The target was a pentapeptide repeat-containing protein from Brevibacillus.

Target sequence: MDELHRVPGLLGVQFAYADLEGADFRHSRLYHANFHGANMRNAVFFEKDRERFALSVAQRQQIEWKTE

Starting minibinder sequence: SIKEEAIKELKKRKNNIFVKLANVISEIFEKVPSLSEDQEKFYNKMAGEIKNIDLEKFKKYFPKLYDEVKKIYEKAKKKIDIIEKIIKILESQ

Predicted starting complex, target first:
């Protein structure tokens, strides 16, 4: 059971209340990042990742979604 | 104004450096098969303050990753620190 430690892909980078305007998250795998209260205006994500990041409805409306 | 647009562009650059730093560190750790309890505690603290990685403790817990992470972190931190200083100067005018 001790060999079942937390998988490192669970990195919880804190972006809470950050100004992330224009930030590029394409090719990002930060699926556990905390975006609570962050300004996501014109931040860039791939459409395929729409449900992979923990984003509010309002934040998804701020984001510039790109196809590959 | 020219000043306001410069601040906006600098903030965008800073944000992208920060996101890239977080992405690269996350990718490096995806290849680590497991973490001990002490490694996990350090990893979670580092992720919460990724702009301020304690490199001496990092070397203690992840000696095999130290040289790679140090290089990446110091390059990103230097750029972020410079950008933040410029923004502060512009905002004070």
């Amino acid at each position: 059971m001790d060999e079942l430690h937390r998988v490192p892909g669970l990195l919880g980078v804190q972006f809470a209340y950050a100004d992330l305007e224009g930030a590029d998250f394409r090719h990002s795998r930060l699926y556990h990042a905390n975006f609570h209260g962050a300004n996501m205006r014109n931040a860039v994500f791939f459409e395929k990742d729409r449900e992979r990041f923990a984003l509010s409805v309002a934040q998804r409306q701020q984001i510039e979604w790109k196809t590959e | 104004s020219i000043k306001e647009e410069a601040i906006k562009e600098l903030k965008k650059r800073k944000n992208n450096i920060f996101v890239k730093l977080a992405n690269v560190i996350s990718e490096i750790f995806e290849k680590v098969p497991s973490l001990s309890e002490d490694q996990e505690k350090f990893y979670n603290k580092m992720a919460g303050e990724i702009k301020n990685i304690d490199l001496e403790k990092f070397k203690k817990y992840f000696p095999k990753l130290y040289d790679e992470v140090k290089k990446i972190y110091e390059k990103a931190k230097k750029k972020i620190d410079i950008i933040e200083k410029i923004i502060k100067i512009l905002e004070s005018q």

All structures and outcomes were computed rather than measured, with each change judged by how a structure prediction model scored the interface.

F18A+E30Q, both in the binder's first helix, ranked worse than the starting design. F18 had rested against target F15, which alanine no longer reached. E30 had formed a salt bridge with target R29, whereas neutral glutamine only grazed target G9 and R29. A hydrophobic contact and a charge pair went together, so either loss could have mattered. The starting design remained the incumbent.

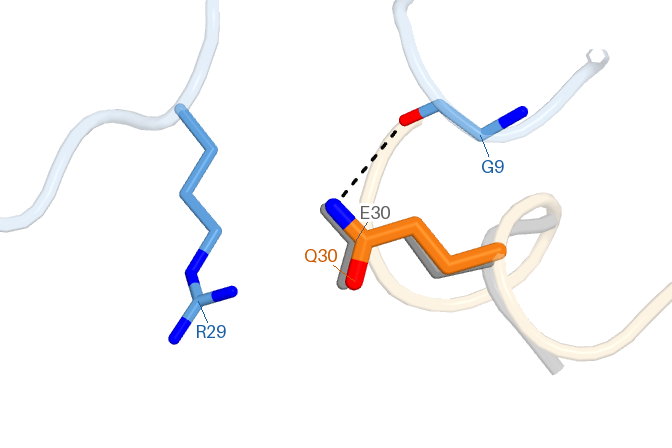
E30Q beside target G9 and R29, with the old side chain in gray, the new one in orange and target residues in blue. Throughout, dashed lines are the polar contacts of just the one model drawn; some don't hold up in repeat predictions, and the text doesn't count them.

N15Y+N16V+Y43I was far inferior by the score and was dropped. All three original residues had hydrogen-bonded to the target's backbone: N15 and N16, in the first helix, to target D19 and D24, and Y43, in the second, to target P8. Valine and isoleucine side chains cannot make such bonds, and tyrosine is much longer than asparagine. The variant could not be placed reliably on the target, so losing these anchors was only a plausible explanation.

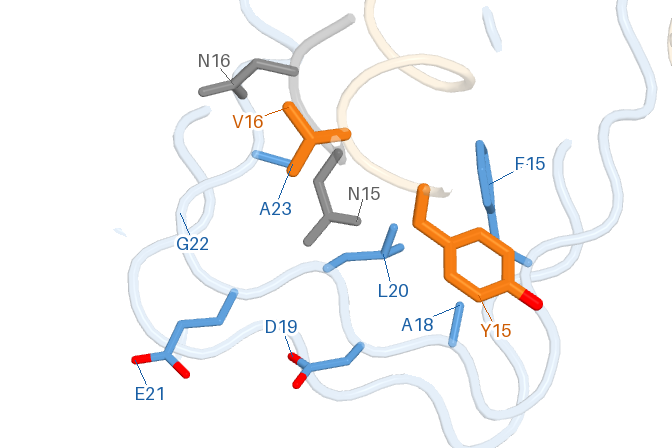
N15Y+N16V with target F15, D19, L20, E21 and their neighbours.

K14R+N23D, in the first helix, was predicted to improve binding and became the incumbent. D23 kept the asparagine's hydrogen bond to target S28 and its packing against target S28 and L30, and added a hydrogen bond to the backbone of target R29. A carboxylate is a good acceptor for a backbone NH, which may explain the gain. However, R14 now brushed target D19 and binder N15 picked up target A23, so the credit could not be assigned to aspartate alone.

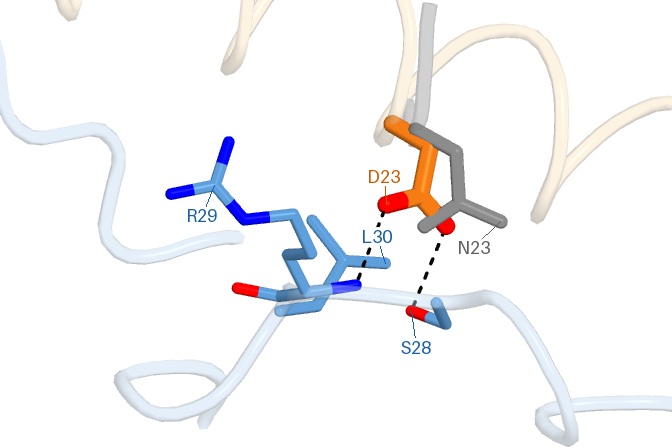
N23D alongside target S28, R29 and L30.

N15P+A22S+A47S ranked far worse than the new incumbent. N15 had bonded to the backbone of target D19 and E21, A22 had nestled against target V13 and L30, and A47, in the second helix, had made a main-chain hydrogen bond with target Q14. No dependable pose emerged. Proline removes the side-chain amide and can distort a helix, while serine at 22 would bring a hydroxyl to a nonpolar patch; either may have hurt.

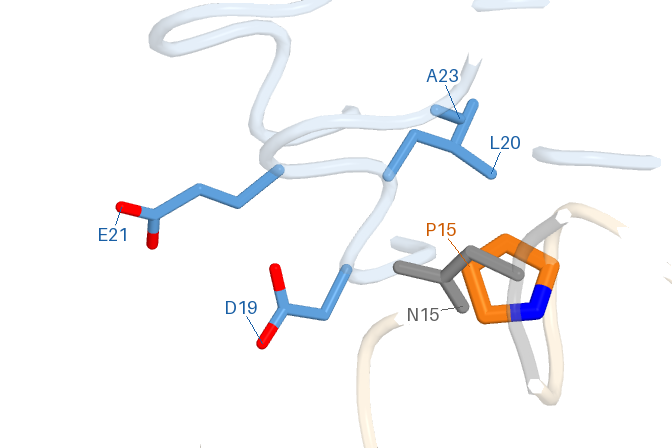
N15P with target D19, L20, E21 and A23.

R14L+D23E+P33N was predicted to impair binding severely, and its position on the target was uncertain. R14 and the loop residue P33 had made only glancing contacts, with target D19 and P8 respectively, whereas D23 had been closely engaged with target S28, R29 and L30. Glutamate keeps the charge but carries it one methylene farther, perhaps too far for the same hydrogen bonds, though this was not tested alone.

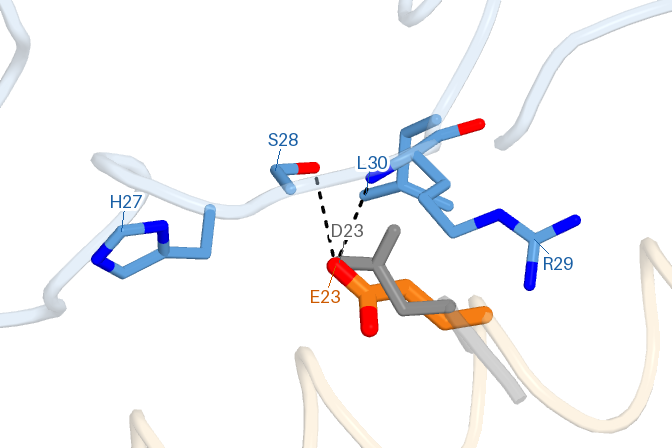
D23E near target H27, S28, R29 and L30.

A22L+Y43S ranked about level with the incumbent and was not adopted. Leucine at 22 kept target L30 and exchanged target V13 for F15. Serine at 43 gave up the tyrosine's hydrogen bond and packing with target L11, while binder S26 and F29 found target L10. Gains and losses may have cancelled, but position 22 evidently had room for a larger hydrophobic group.

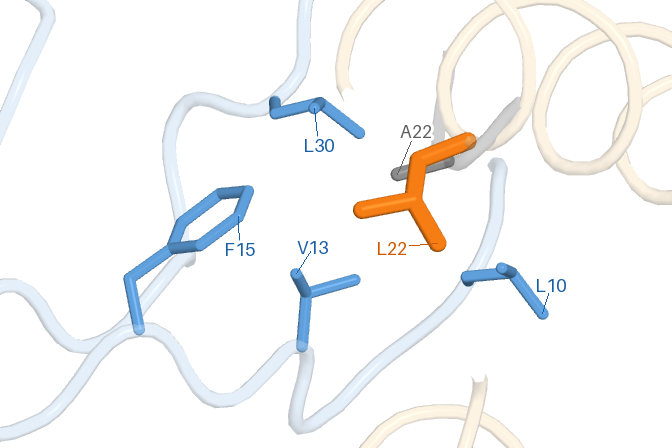
A22L among target L10, V13, F15 and L30.

D23R+E30W+G48S was inferior by the score. Arginine still lay against target S28 and L30, but lost the aspartate's hydrogen bonds and put positive charge near target R29. W30 traded the salt bridge to that same residue for packing against target G9 and Y31, and S48, in the second helix, leaned on target Q14. The added packing apparently did not repay the polar interactions lost.

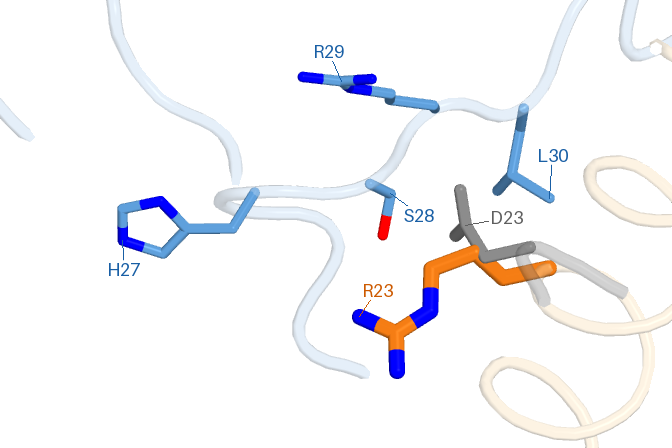
D23R beside the target stretch from H27 to L30.

K11E+F29L+E40P left predicted binding essentially unchanged, so the incumbent stayed. Reversing the charge at 11, in the first helix, broke a salt bridge with target D19, and L29 lost the phenylalanine's faint contact with target G9. Position 40, in the second helix, had no lasting contact before or after. The binder shifted on the target, and none of the three original side chains seemed essential.

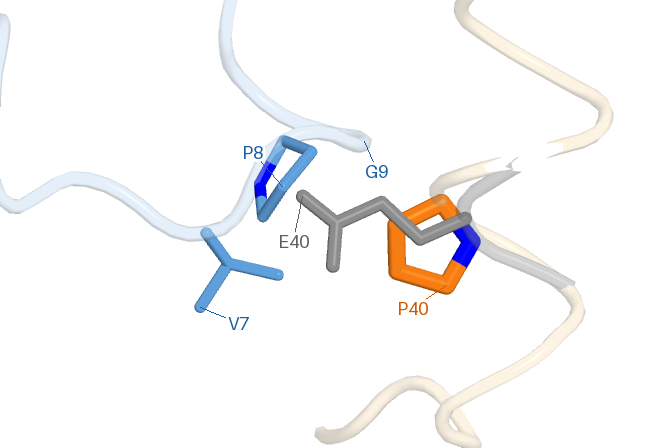
E40P near target V7, P8 and G9, with the old binder superimposed on the new pose.

N15F+Y43L ranked far worse and gave no trustworthy complex. Phenylalanine has no polar group to replace the bonds from N15 to the backbone of target D19 and E21, and leucine could not reproduce the bond from Y43 to the backbone of target L11. Since Y43 had already been replaced in a variant that held its rank, suspicion fell more heavily on position 15.

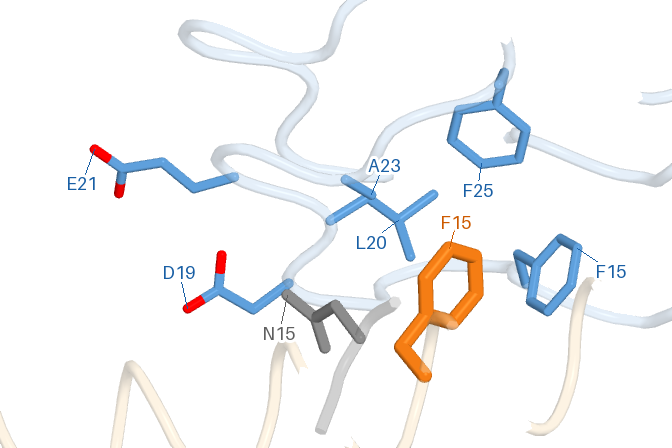
N15F with target F15, D19, L20, E21, A23 and F25.

K45Q+A47L, in the second helix, was superior by the score and was carried forward. L47 retained the main-chain hydrogen bond with target Q14, and its longer side chain reached target L11, G12 and V13. Binder V32 also gained contact with target P8. Position 45 made no persistent contact in either form, so extra nonpolar burial by leucine was the likelier cause, although the substitutions were never separated.

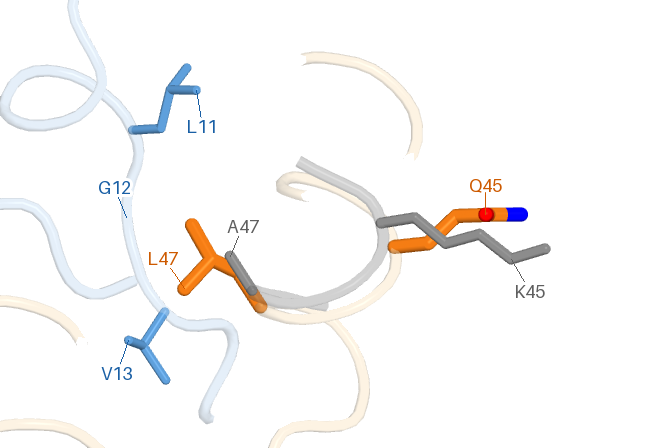
K45Q+A47L with target L11, G12 and V13.

A22W+S34I scored much like this incumbent and was set aside. Tryptophan kept target V13 but lost target L30, and isoleucine in the binder's loop gave up the serine's light contacts with target L4, R6 and P8. Binder N44 and I50 gained packing against target L11 and F15 respectively. Bulk at 22 was again accommodated, with no net benefit.

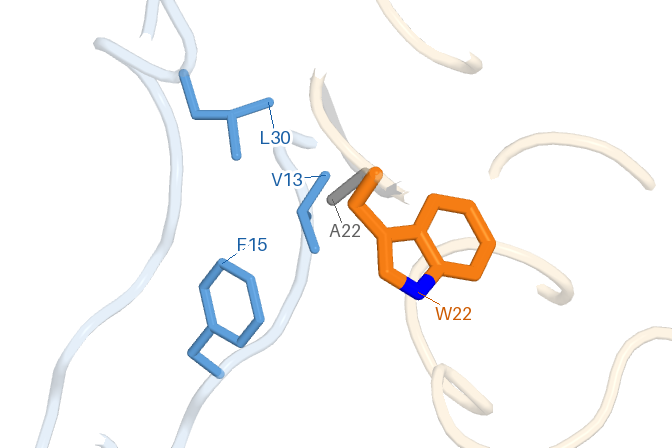
A22W beside target V13, F15 and L30.

E30Y+L35M made no appreciable difference to the ranking and was not kept. Y30 exchanged the salt bridge with target R29 for packing against target H5 and L4. In the loop, L35 had made a main-chain bond with target R6 and rested on target P8; methionine met target L10 instead, as did binder E40 and Y43 in the shifted pose. The target's N-terminal stretch seemed to allow several comparable arrangements.

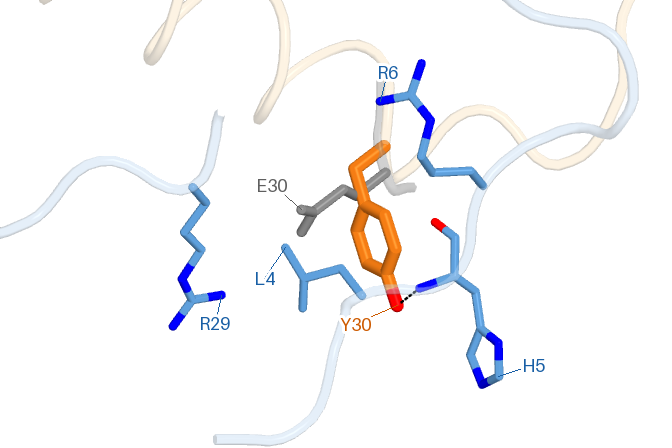
E30Y with target L4, H5, R6 and R29.

N16V+L35I+I50T was predicted to impair binding. Valine lost the hydrogen bond from position 16 to the backbone of target D24, while I35 preserved the leucine's interactions with target R6 and P8. T50, in the loop after the second helix, lost a marginal contact with target V13, and binder L47 came away from target L11 and G12. The missing bond and the looser packing were both plausible causes.

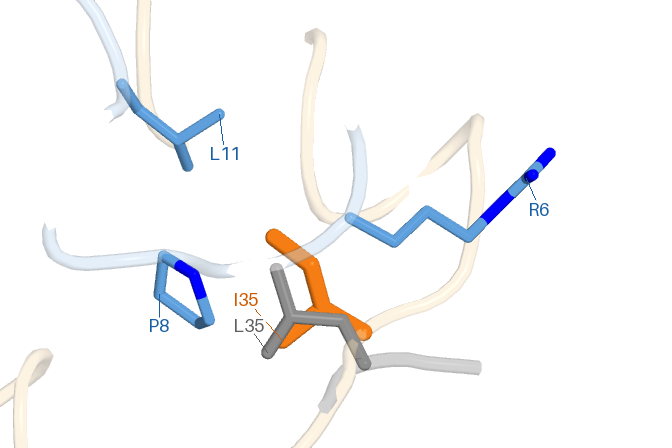
L35I near target R6, P8 and L11.

N16T+L35M+G48S ranked better and became the incumbent. Threonine kept the hydrogen bond to the backbone of target D24 and also packed against that residue. It resembles valine in shape, so the contrast with the preceding variant suggested that its hydroxyl mattered. S48 lay against target Q14, M35 only skimmed target L10, and the pose shifted, taking binder F18 off target F15. L35M and G48S had each appeared in variants that brought no gain, which pointed toward T16 or the combination.

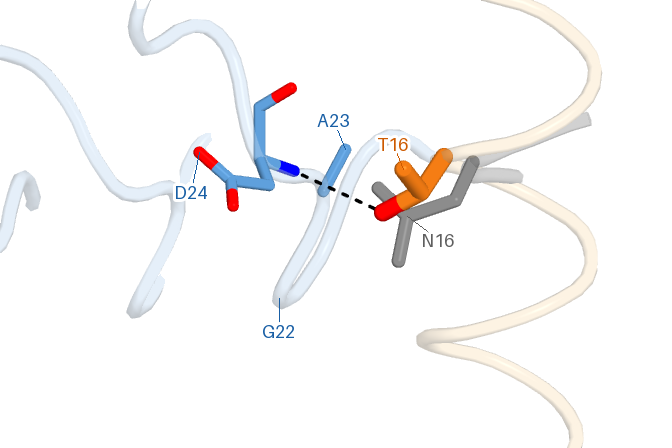
N16T alongside target G22, A23 and D24.

I17T+F18L+E37P was superior by the score, and all three substitutions were retained. Leucine at 18 restored the contact with target F15 that phenylalanine had lost, perhaps because a smaller aliphatic group suited the shifted pose. Positions 17 and 37, in the first and second helices, had no stable target contact before or after, though an indirect effect through the binder's fold remained possible.

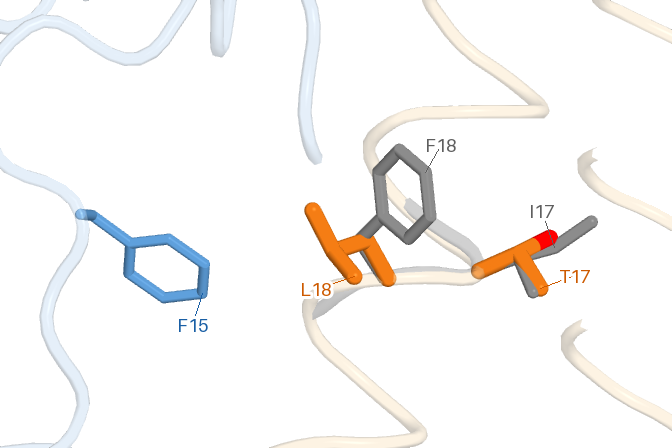
I17T+F18L with target F15.

N15R+E40W was far inferior to that incumbent by the score. Arginine kept the bonds to the backbone of target D19 and E21 and added a salt bridge with D19, while tryptophan left target L10 to engage target H5, R6 and L11. Meanwhile binder R14 lost its own bridge to target D19, and L18 lost target F15. The larger residues may have displaced useful neighbours, but the contacts did not account for so large a drop.

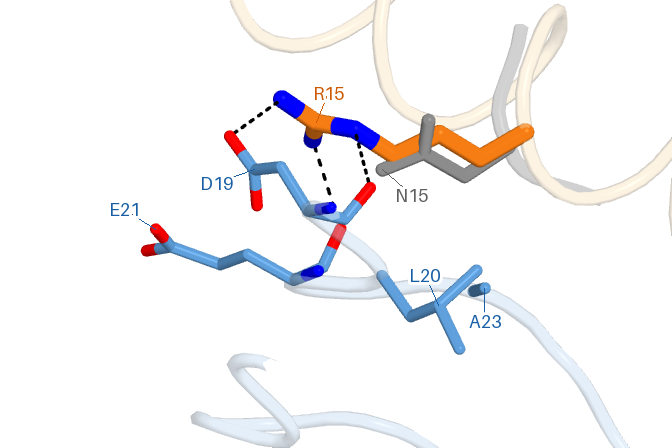
N15R beside target D19, L20, E21 and A23.

Y43L+L47V was predicted to impair binding greatly. Y43 had by now only a slight hold on target L10 and L11, and leucine had none. Valine at 47 kept the main-chain bond with target Q14 and packed against target L11, G12 and V13, so the contacts offered little explanation. Its β-branched side chain is less favorable in a helix, which may have unsettled the second helix, but Y43L could also have contributed.

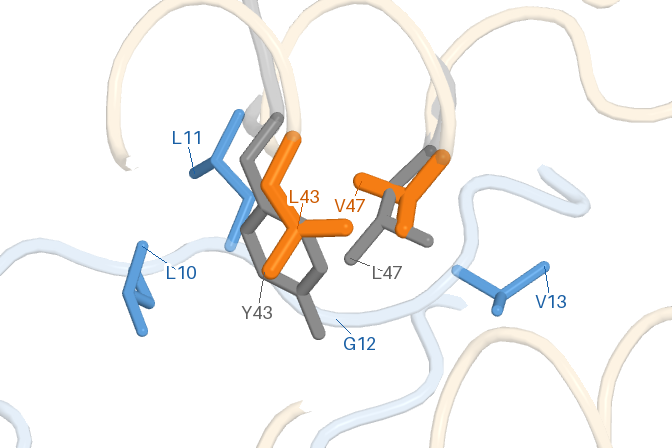
Y43L+L47V along the target stretch from L10 to V13.

A22K+D23S+E40W ranked far worse, with no well-defined binding mode. A22 had sat against target V13, F15 and L30, a nonpolar patch where burying lysine's charge would be expected to be costly. Serine at 23 lacked the carboxylate that had bonded to target S28 and R29. Tryptophan replaced a glutamate resting on target L10 and, having appeared in another steep decline, could not be cleared either.

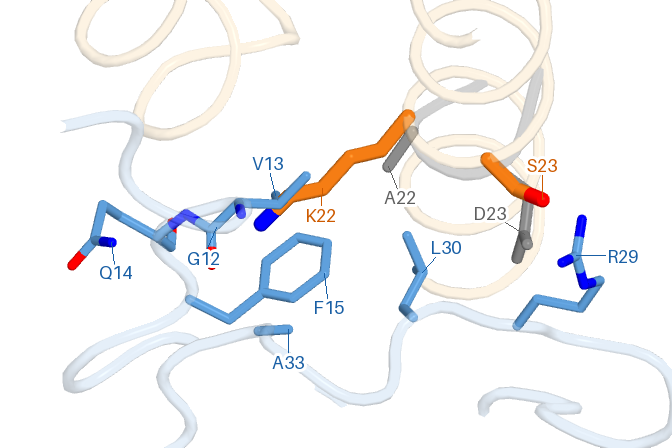
A22K+D23S near target V13, F15, R29 and L30, with the variant superimposed on the earlier design's pose.

K8R+K12E+E40G was comparable by the score, and the incumbent stood. In the first helix, position 8 had no regular partner in either form, and position 12 lay against target G22 whichever charge it carried. Glycine at 40 gave up the contact with target L10 at no evident cost, suggesting that these side chains were peripheral.

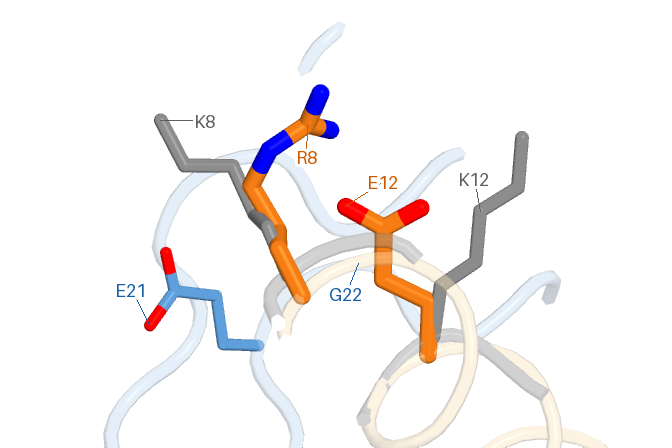
K8R+K12E near target E21 and G22.

The best design overall was therefore K14R+N16T+I17T+F18L+N23D+L35M+E37P+K45Q+A47L+G48S. It ranked far better than the start, and its interface was predicted with confidence.

Final sequence: SIKEEAIKELKKRRNTTLVKLADVISEIFEKVPSMSPDQEKFYNQMLSEIKNIDLEKFKKYFPKLYDEVKKIYEKAKKKIDIIEKIIKILESQ

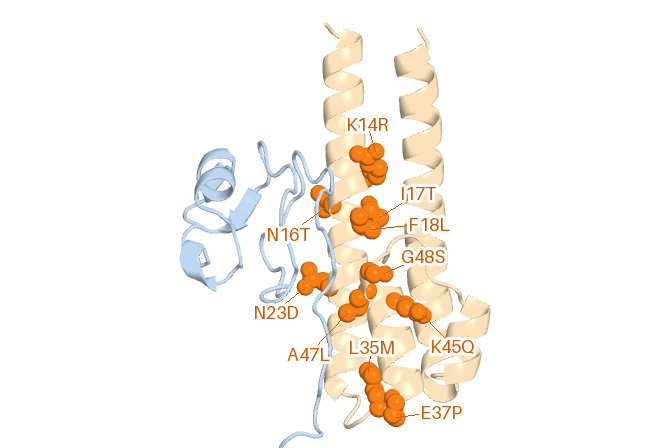
The whole final complex, with the target in pale blue, the binder in pale orange and side chains that differ from the start as orange spheres.

The predictions favored a binder that hydrogen-bonded to the backbone of the target's loops and covered the nonpolar side chains between them, although every preference was inferred from combined substitutions. The first helix carried the polar anchors: asparagine at 15 for target D19 and E21, a small hydrogen-bonding residue such as threonine at 16 for target D24, and aspartate at 23 for target S28 and R29. Between them, binder L18, V19 and a nonpolar residue at 22, where alanine sufficed, covered target V13, F15, F25 and L30. From the second helix, leucine at 47 lay over target G12 and V13 while its main chain paired with target Q14. Salt bridges from binder R14 and E30 to target D19 and R29 completed the site, though the latter could be traded for other contacts.

The predictions argued against replacing N15 or D23, even with glutamate for the latter, and against valine at 16 and serine or valine at 47. Serine or lysine at 22, tryptophan at 40 and leucine or isoleucine at 43 appeared only in variants that ranked far worse, which made them choices to avoid even though their individual costs remained unknown.